Engineer: This site on FabZ, the 3-hydroxyacyl-[acyl-carrier-protein] dehydratase of Rickettsia bellii, sets a strand edge with free backbone groups beside greasy and charged side chains. How does a 70-residue minibinder satisfy them all?

The target is: MTIDITEIMDLIPHRYPFLLVDKVVEIDPNKSITGIKNVTVNEPQFTGHFPARPVMPGVLMVEAMTQLAAILVAKSLGSTKNKEVFLMAIENSKFRKVVQPGDTMHIHATIDQQRANVWKFSSTVKVDGEMAAESKFTAMIKDKS

The starting binder is: GKPRITFEIEYDPDDPEEAEDAELMAESDLRHIALLLRHAFGFEMEDAVLRMTEERLPDGHIRVRFIIEN

Predicted structure:
Amino acid sequence: MTIDITEIMDLIPHRYPFLLVDKVVEIDPNKSITGIKNVTVNEPQFTGHFPARPVMPGVLMVEAMTQLAAILVAKSLGSTKNKEVFLMAIENSKFRKVVQPGDTMHIHATIDQQRANVWKFSSTVKVDGEMAAESKFTAMIKDKS
Amino acid sequence: GKPRITFEIEYDPDDPEEAEDAELMAESDLRHIALLLRHAFGFEMEDAVLRMTEERLPDGHIRVRFIIEN
């Protein structure tokens, strides 16, 4: 099962220039999700950074992981139209290799634990089959006021 | 609750390419951490405390850690 960009835009509120998931390529609701982000040279994070060598920031890779996890939450609950996802913590983020324009990030996220409205995730980014980043994070799902 | 964000970069200090990559990744994260704080946590960088530590691991690799709290 795949999810294209137009459905992604219906599932999460993120938009240009910080919508960082291009496509979902596999999803198992309540368990795991795999998506992709193509890294291209005309993205705003590469402005002046660095003139001889563009580097995809690790913190934006973690942001992409959290957006993918939010898609998994939306599909697991069936609808999050009246809900908000808040990050409570980002833990154990490790950045292992440089990611640059021309790379495709293959992002995988799993639900480690879900208790009441608190969800814990583990996520990885791979490029060309090699680990580029990993992280764990905790989100809280709250009703919109 | 204060946001708690930790991230790490590990590299072989005897490999010049890994050492250069680690420096670029660290500077890239520092330049862009304010975006993560603002968009994901709703805090400005001025309201956060950043700490950085460096340690040598048993296998000889260096671990650089950044810890951000509000």
């Amino acid at each position: 099962m795949t999810i294209d960009i137009t459905e992604i835009m219906d599932l999460i509120p993120h938009r240009y220039p910080f919508l960082l998931v291009d496509k979902v390529v596999e999803i198992d609701p309540n368990k795991s999700i795999t998506g992709i982000k193509n890294v291209t040279v005309n993205e705003p994070q590469f402005t002046g950074h660095f003139p001889a060598r563009p580097v995809m920031p690790g913190v934006l890779m973690v942001e992409a992981m959290t957006q993918l996890a939010a898609i998994l939450v939306a599909k697991s609950l069936g609808s999050t139209k009246n809900k908000e996802v808040f990050l409570m913590a980002i833990e154990n983020s490790k950045f292992r290799k440089v990611v640059q324009p021309g790379d495709t990030m293959h992002i995988h996220a799993t639900i480690d634990q879900q208790r009441a409205n608190v969800w814990k995730f583990s996520s990885t980014v791979k490029v060309d089959g090699e680990m580029a980043a990993e992280s764990k994070f905790t989100a809280m799902i709250k009703d919109k006021s | 609750g204060k946001p708690r964000i930790t991230f790490e970069i590990e590299y072989d200090p005897d490999d010049p390419e890994e050492a250069e990559d680690a420096e670029l990744m660290a500077e890239s994260d520092l330049r862009h951490i304010a975006l993560l704080l603002r968009h994901a946590f709703g805090f400005e960088m001025e309201d956060a405390v950043l700490r950085m530590t460096e340690e040598r691991l048993p296998d000889g690799h260096i671990r650089v850690r950044f810890i951000i709290e509000n």

Analyst: It pairs its first strand with the target's edge and lays a helix alongside. All structures and outcomes here are computed predictions, untested by experiment. Each mutant is compared with the parent sequence, the best binder so far.

Engineer: Take Arg4Met + Glu8Pro + Glu10Arg + Glu27Asn. Binder Arg4 and Glu8 pair with the target strand, Glu10 grazes target Phe95, and Glu27 rests on target Phe50.

Analyst: The predicted effect is strongly negative, with no reliable binding pose. Proline lacks a backbone NH and may disrupt the pairing, though the other mutations could contribute.

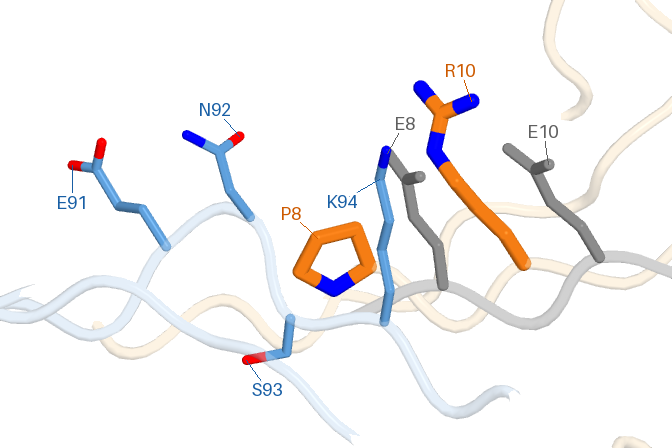
Glu8Pro and Glu10Arg near target Ser93 and Lys94, with old side chains gray, new ones orange and target residues blue. Dashes in these pictures mark polar contacts in a single prediction; the text goes by what most predictions agree on, which may be fewer bonds.

Engineer: What about His32Phe + Ile68Val? His32 hydrogen-bonds to the target's Gln45 backbone and touches His49 and Pro57. Ile68 has no lasting contact.

Analyst: The modelled interface improves, and this becomes the parent sequence. Phe32 packs against all those partners, while binder Glu8 gains a salt bridge to target Lys94. A nonpolar ring may suit this patch, but neither mutation appears alone.

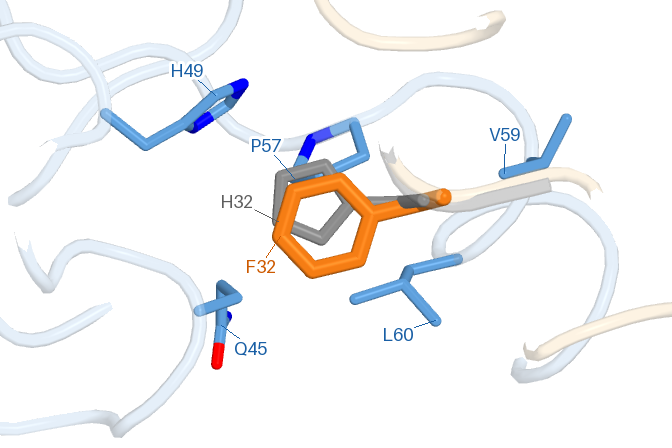
His32Phe beside target Gln45, His49 and Pro57.

Engineer: And Thr6Gln + Asp21Trp? Thr6 pairs with the target strand, and Asp21 forms a salt bridge with target Arg53 and touches Val98.

Analyst: The interface deteriorates sharply in the model. Gln6 keeps the pairing, and Trp21 lies against target Phe95 through Val98. Binder Glu20 takes over Arg53, but Met25 loses target Lys97 and Val98, suggesting that the bulky ring displaces useful packing.

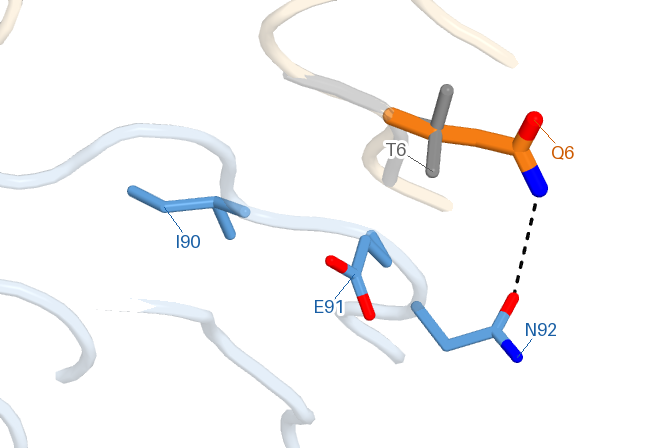
Thr6Gln beside target Ile90, Glu91 and Asn92.

Engineer: Ser28 hydrogen-bonds to target His49, and Leu36 packs against target Val59 and Ile90. What does Ser28Thr + Leu36Gln do?

Analyst: It has a large negative predicted effect, leaving no dependable pose. Threonine's extra methyl could crowd the site, or glutamine could be too polar for those greasy partners.

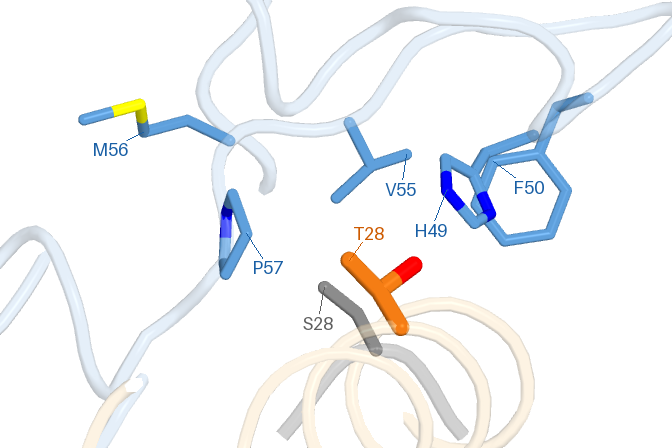
Ser28Thr near target His49, Phe50 and Val55.

Engineer: How about Ile5Asn + Phe41Asn? Ile5 touches target Ile90, and Phe41 covers target Leu87 through Ile90.

Analyst: The modelled interface deteriorates badly. Both asparagines hydrogen-bond to the target backbone, but Phe41's packing disappears, as does Arg4's strand pairing. The new bonds probably cannot repay the lost nonpolar cover.

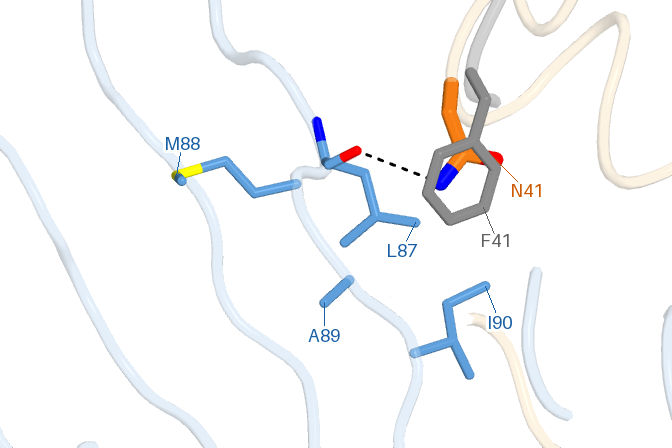
Phe41Asn beside target Leu87 through Ile90.

Engineer: Consider Phe7Val + Leu24Ala + Met25Glu + Ser28Glu. On the target, Phe7 touches Ser93 and Phe95; Leu24 touches Phe50, Arg53 and Val55; Met25 touches Phe95, Lys97 and Val98; and Ser28 bonds to His49.

Analyst: The predicted effect is heavily negative, and the binder finds no convincing placement. Trimming nonpolar side chains while pushing charges into the interface is a plausible cause.

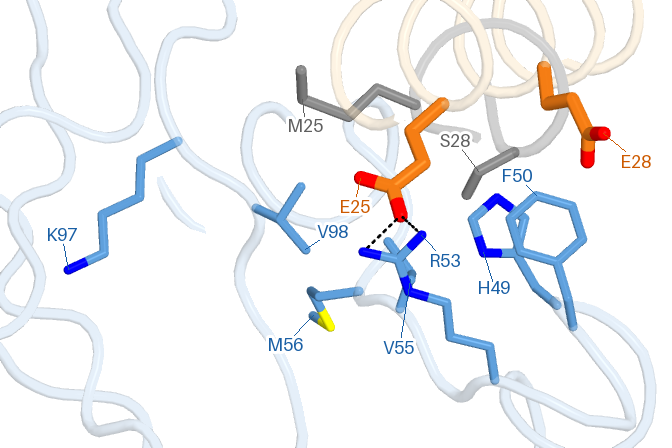
Met25Glu and Ser28Glu near target His49, Phe50, Lys97 and Val98.

Engineer: What of Ile9Arg + Leu35Phe? Ile9 rests on target Phe95 and Leu35 on target Phe18.

Analyst: Here the modelled interface deteriorates greatly. Both partners are retained, and Phe35 also reaches target Leu60. However, Met25 slips off Phe95 and Lys97, and Glu8 loses its salt bridge, so the larger side chains may shift the fit.

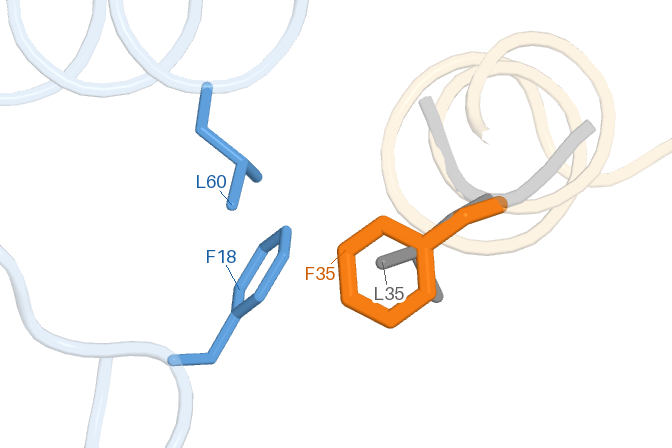
Leu35Phe beside target Phe18 and Leu60.

Engineer: Suppose we take Phe7Tyr + Ser28Asp, changing the ring against target Phe95 and the hydroxyl bonded to target His49.

Analyst: The predicted effect is again strongly negative, without a trustworthy pose. Burying a new hydroxyl or carboxylate could be costly.

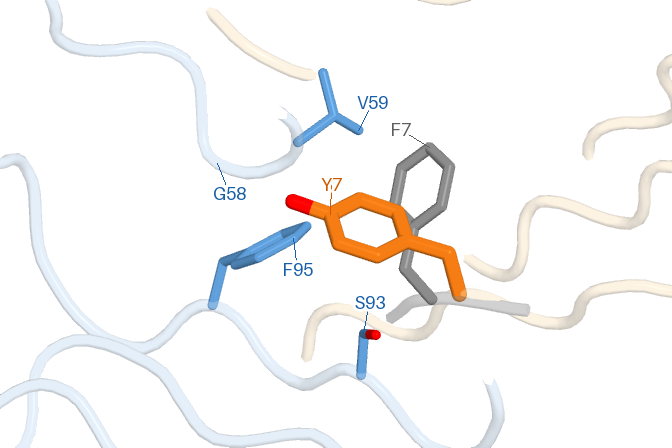
Phe7Tyr, overlaid on the parent's pose, near target Val59, Ser93 and Phe95.

Engineer: And Glu8Leu + Ser28Ala + Asp29Leu + Phe32Met? Glu8 bridges to target Lys94, Ser28 bonds to His49, Asp29 bonds to the Gly58 and Val59 backbone, and Phe32 packs on Gln45, His49 and Pro57.

Analyst: The modelled interface deteriorates severely, and no clear pose emerges. These replacements cannot make the old side-chain polar bonds, which may leave target groups unsatisfied.

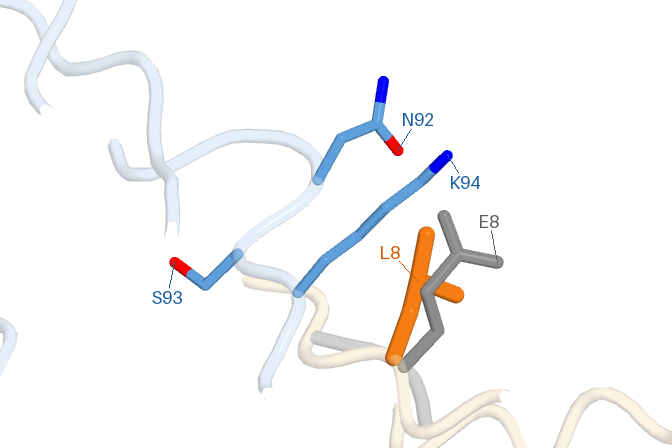
Glu8Leu beside target Asn92, Ser93 and Lys94.

Engineer: What happens with Glu8Arg + Phe32Tyr + Leu36Glu + Phe41Asp? Those positions meet target Lys94, the Pro57 patch, Val59 and the stretch around Ile90, respectively.

Analyst: A large negative effect is predicted, with no settled pose. Arginine would face a like charge, and the acids would face nonpolar surface. Either could be responsible.

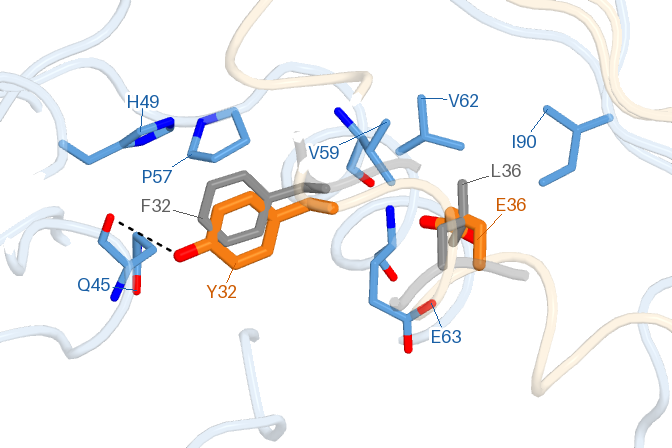
Phe32Tyr and Leu36Glu near target His49, Pro57, Val59 and Ile90.

Engineer: Take Phe7Ala + Leu35Val. Phe7 lies against target Ser93 and Phe95, and Leu35 against target Phe18.

Analyst: The modelled interface deteriorates steeply, and the binder's position becomes uncertain. In this parent sequence, the smaller side chains may leave too little packing.

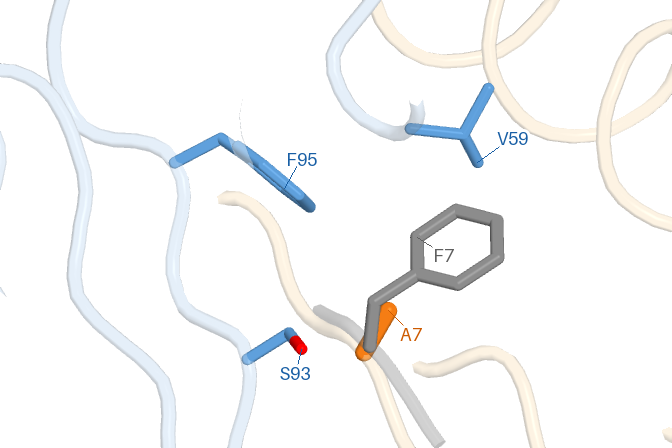
Phe7Ala near target Val59, Ser93 and Phe95.

Engineer: What about Glu23Arg + Phe43Val? Neither the helix glutamate nor the loop phenylalanine touches the target consistently.

Analyst: The predicted effect is positive, so both enter the parent sequence. The new residues make no steady contact either, leaving the gain unexplained by the interface.

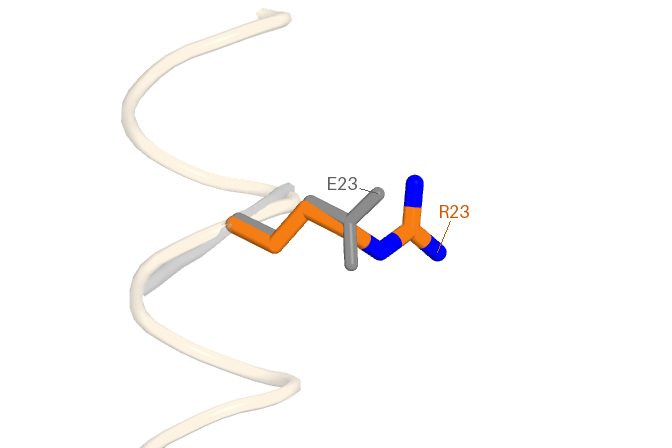
Glu23Arg, with no target residue close enough to be drawn.

Engineer: And Phe7Ala + Ala26Val + Asp29Asn + Leu35Val? Phe7 and Leu35 sit as before, Ala26 has no regular partner, and Asp29 bonds to the target's Gly58 and Val59 backbone.

Analyst: The modelled interface improves, and all four are carried forward. Ala7 and Val35 keep their predecessors' partners, Val26 makes no steady contact, and Asn29 keeps the backbone bonds. A neutral amide may be cheaper to bury than a carboxylate. Phe7Ala + Leu35Val fared poorly earlier, so context matters, but the difference could lie in Asn29, Val26 or the inherited Arg23 and Val43.

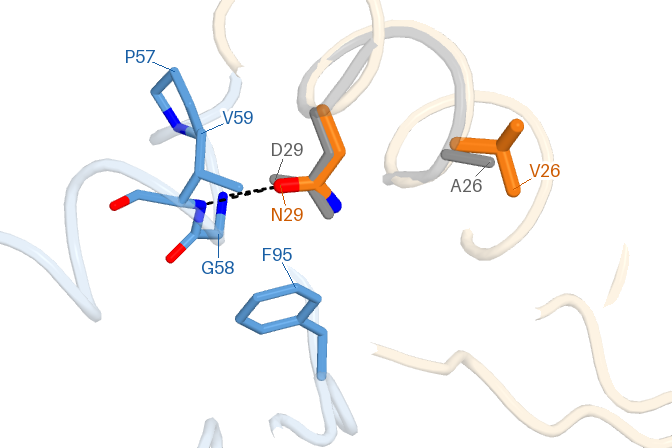
Asp29Asn and Ala26Val near target Gly58, Val59 and Phe95.

Engineer: How does Met25Phe + Arg31Lys fare? Met25 touches target Phe95, Lys97 and Val98. Arg31 bonds to the target's Gly48 backbone and lies against His49 and Phe50.

Analyst: Its predicted effect is markedly negative. Phe25 keeps Phe95 but otherwise turns to target Val55, Gly58 and Met61. Lys31 bonds to His49, while Ser28 loses its own bond there. The rigid ring or shorter cation may unsettle the helix's seating.

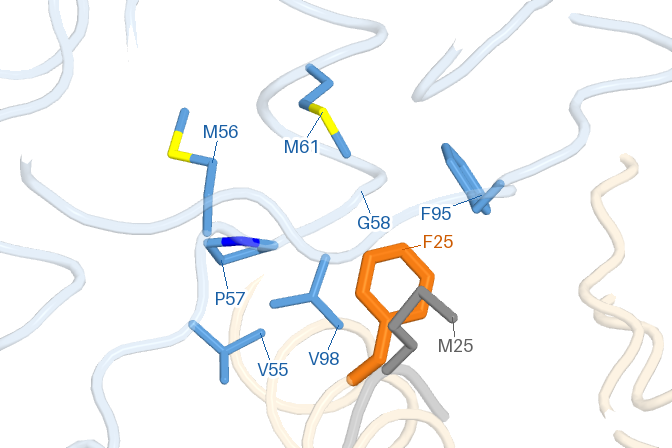
Met25Phe among target Val55, Gly58, Met61 and Phe95.

Engineer: Consider Arg4Met + Asp21Tyr. Arg4 pairs with target Ile90 and bonds to the Met88 backbone, while Asp21 bridges to target Arg53.

Analyst: The interface deteriorates substantially in the prediction. Met4 keeps only the pairing. Tyr21 bonds to the target's Lys97 backbone, but the salt bridge goes and Met25 loses Lys97. As with tryptophan, a ring may be a poor substitute for this acid.

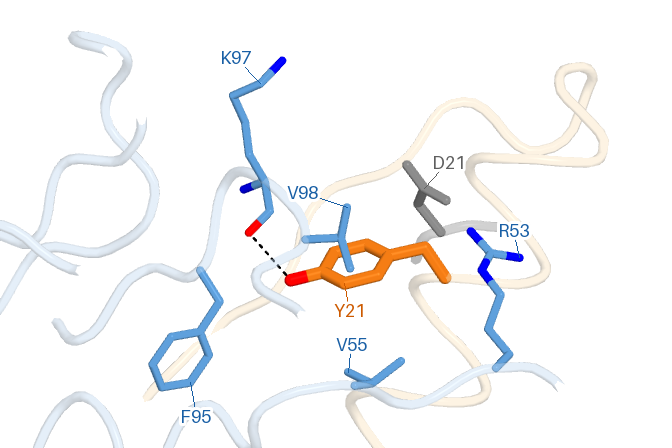
Asp21Tyr near target Arg53, Lys97 and Val98.

Engineer: What of Glu27Tyr + Phe41Arg? Glu27 rests on target Phe50, and Phe41 on target Leu87 through Ile90.

Analyst: The predicted effect is strongly negative, with no credible pose. Like asparagine and aspartate, arginine probably suits that nonpolar stretch poorly, though Tyr27 may share the blame.

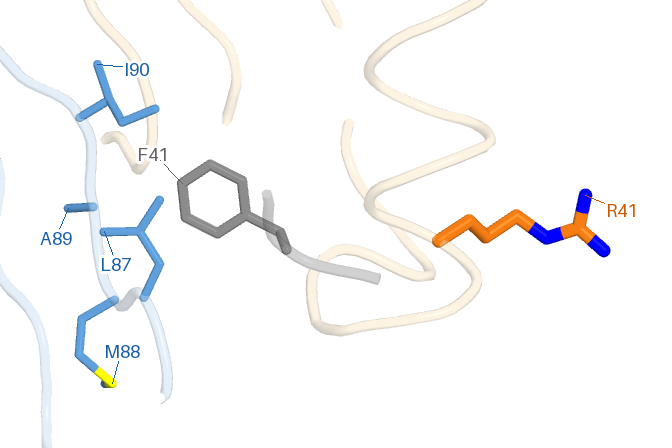
Phe41Arg, overlaid on the parent's pose, beside target Leu87 through Ile90.

Engineer: And Phe32His + Ala40Pro? Phe32 packs against target Gln45, His49 and Pro57, while Ala40 only brushes target Glu63, Leu87 and Ile90.

Analyst: The modelled interface deteriorates considerably. His32 trades Gln45 for Val59, and Pro40 has no steady contact. Val35 loses target Phe18, and Phe41 loses Leu87. This fits a preference for Phe32, but proline could also distort the helix.

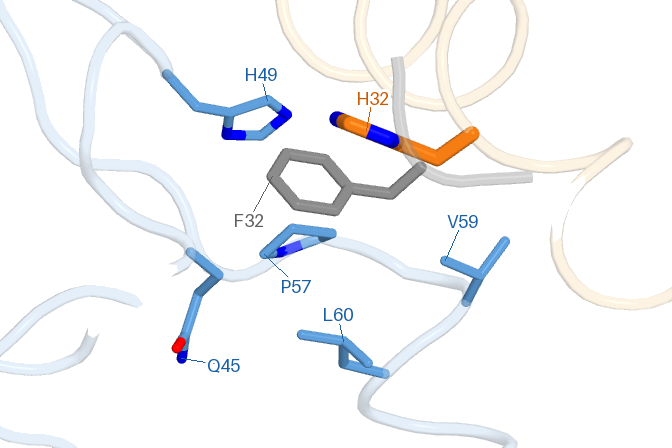
Phe32His near target Gln45, His49, Pro57 and Val59.

Engineer: Which design is best overall?

Analyst: The one carrying Phe7Ala + Glu23Arg + Ala26Val + Asp29Asn + His32Phe + Leu35Val + Phe43Val + Ile68Val. Its modelled interface improves greatly on the start and is confidently predicted.

Its sequence is: GKPRITAEIEYDPDDPEEAEDARLMVESNLRFIAVLLRHAFGVEMEDAVLRMTEERLPDGHIRVRFIVEN

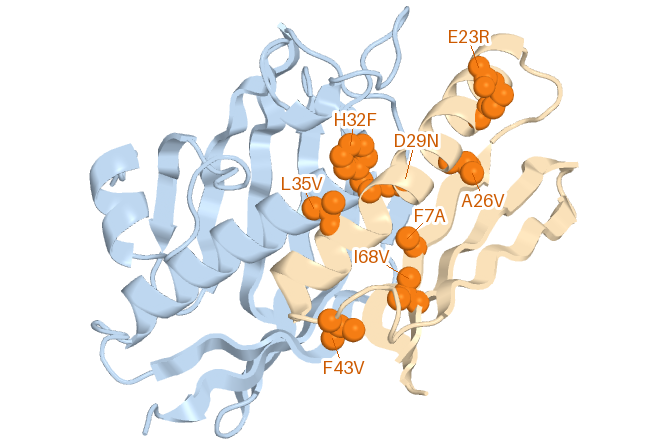
The final complex, with the target pale blue, the binder pale orange and side chains that differ from the start as orange spheres.

Engineer: So what does this target want?

Analyst: The predictions favor backbone pairing from binder positions 4, 6 and 8 to the target strand between Ile90 and Phe95. They favor nonpolar packing around it: Ile9 and Met25 on target Phe95, Leu24 on Phe50, Phe32 on His49 and Pro57, Leu36 on Val59, and Phe41 along Leu87 through Ile90. The favored polar anchors are an acid at binder 21 for target Arg53, a small hydroxyl at 28 for His49, an amide at 29 for the Gly58 and Val59 backbone, and arginine at 31 for the Gly48 backbone. Small residues at 7 and 35 work in the final context.

They disfavor proline in the pairing strand, polar residues at 36 and 41, replacement of Ser28, and aromatic rings at 21 and 25. Because every mutant combines mutations, these single-position preferences remain inferences.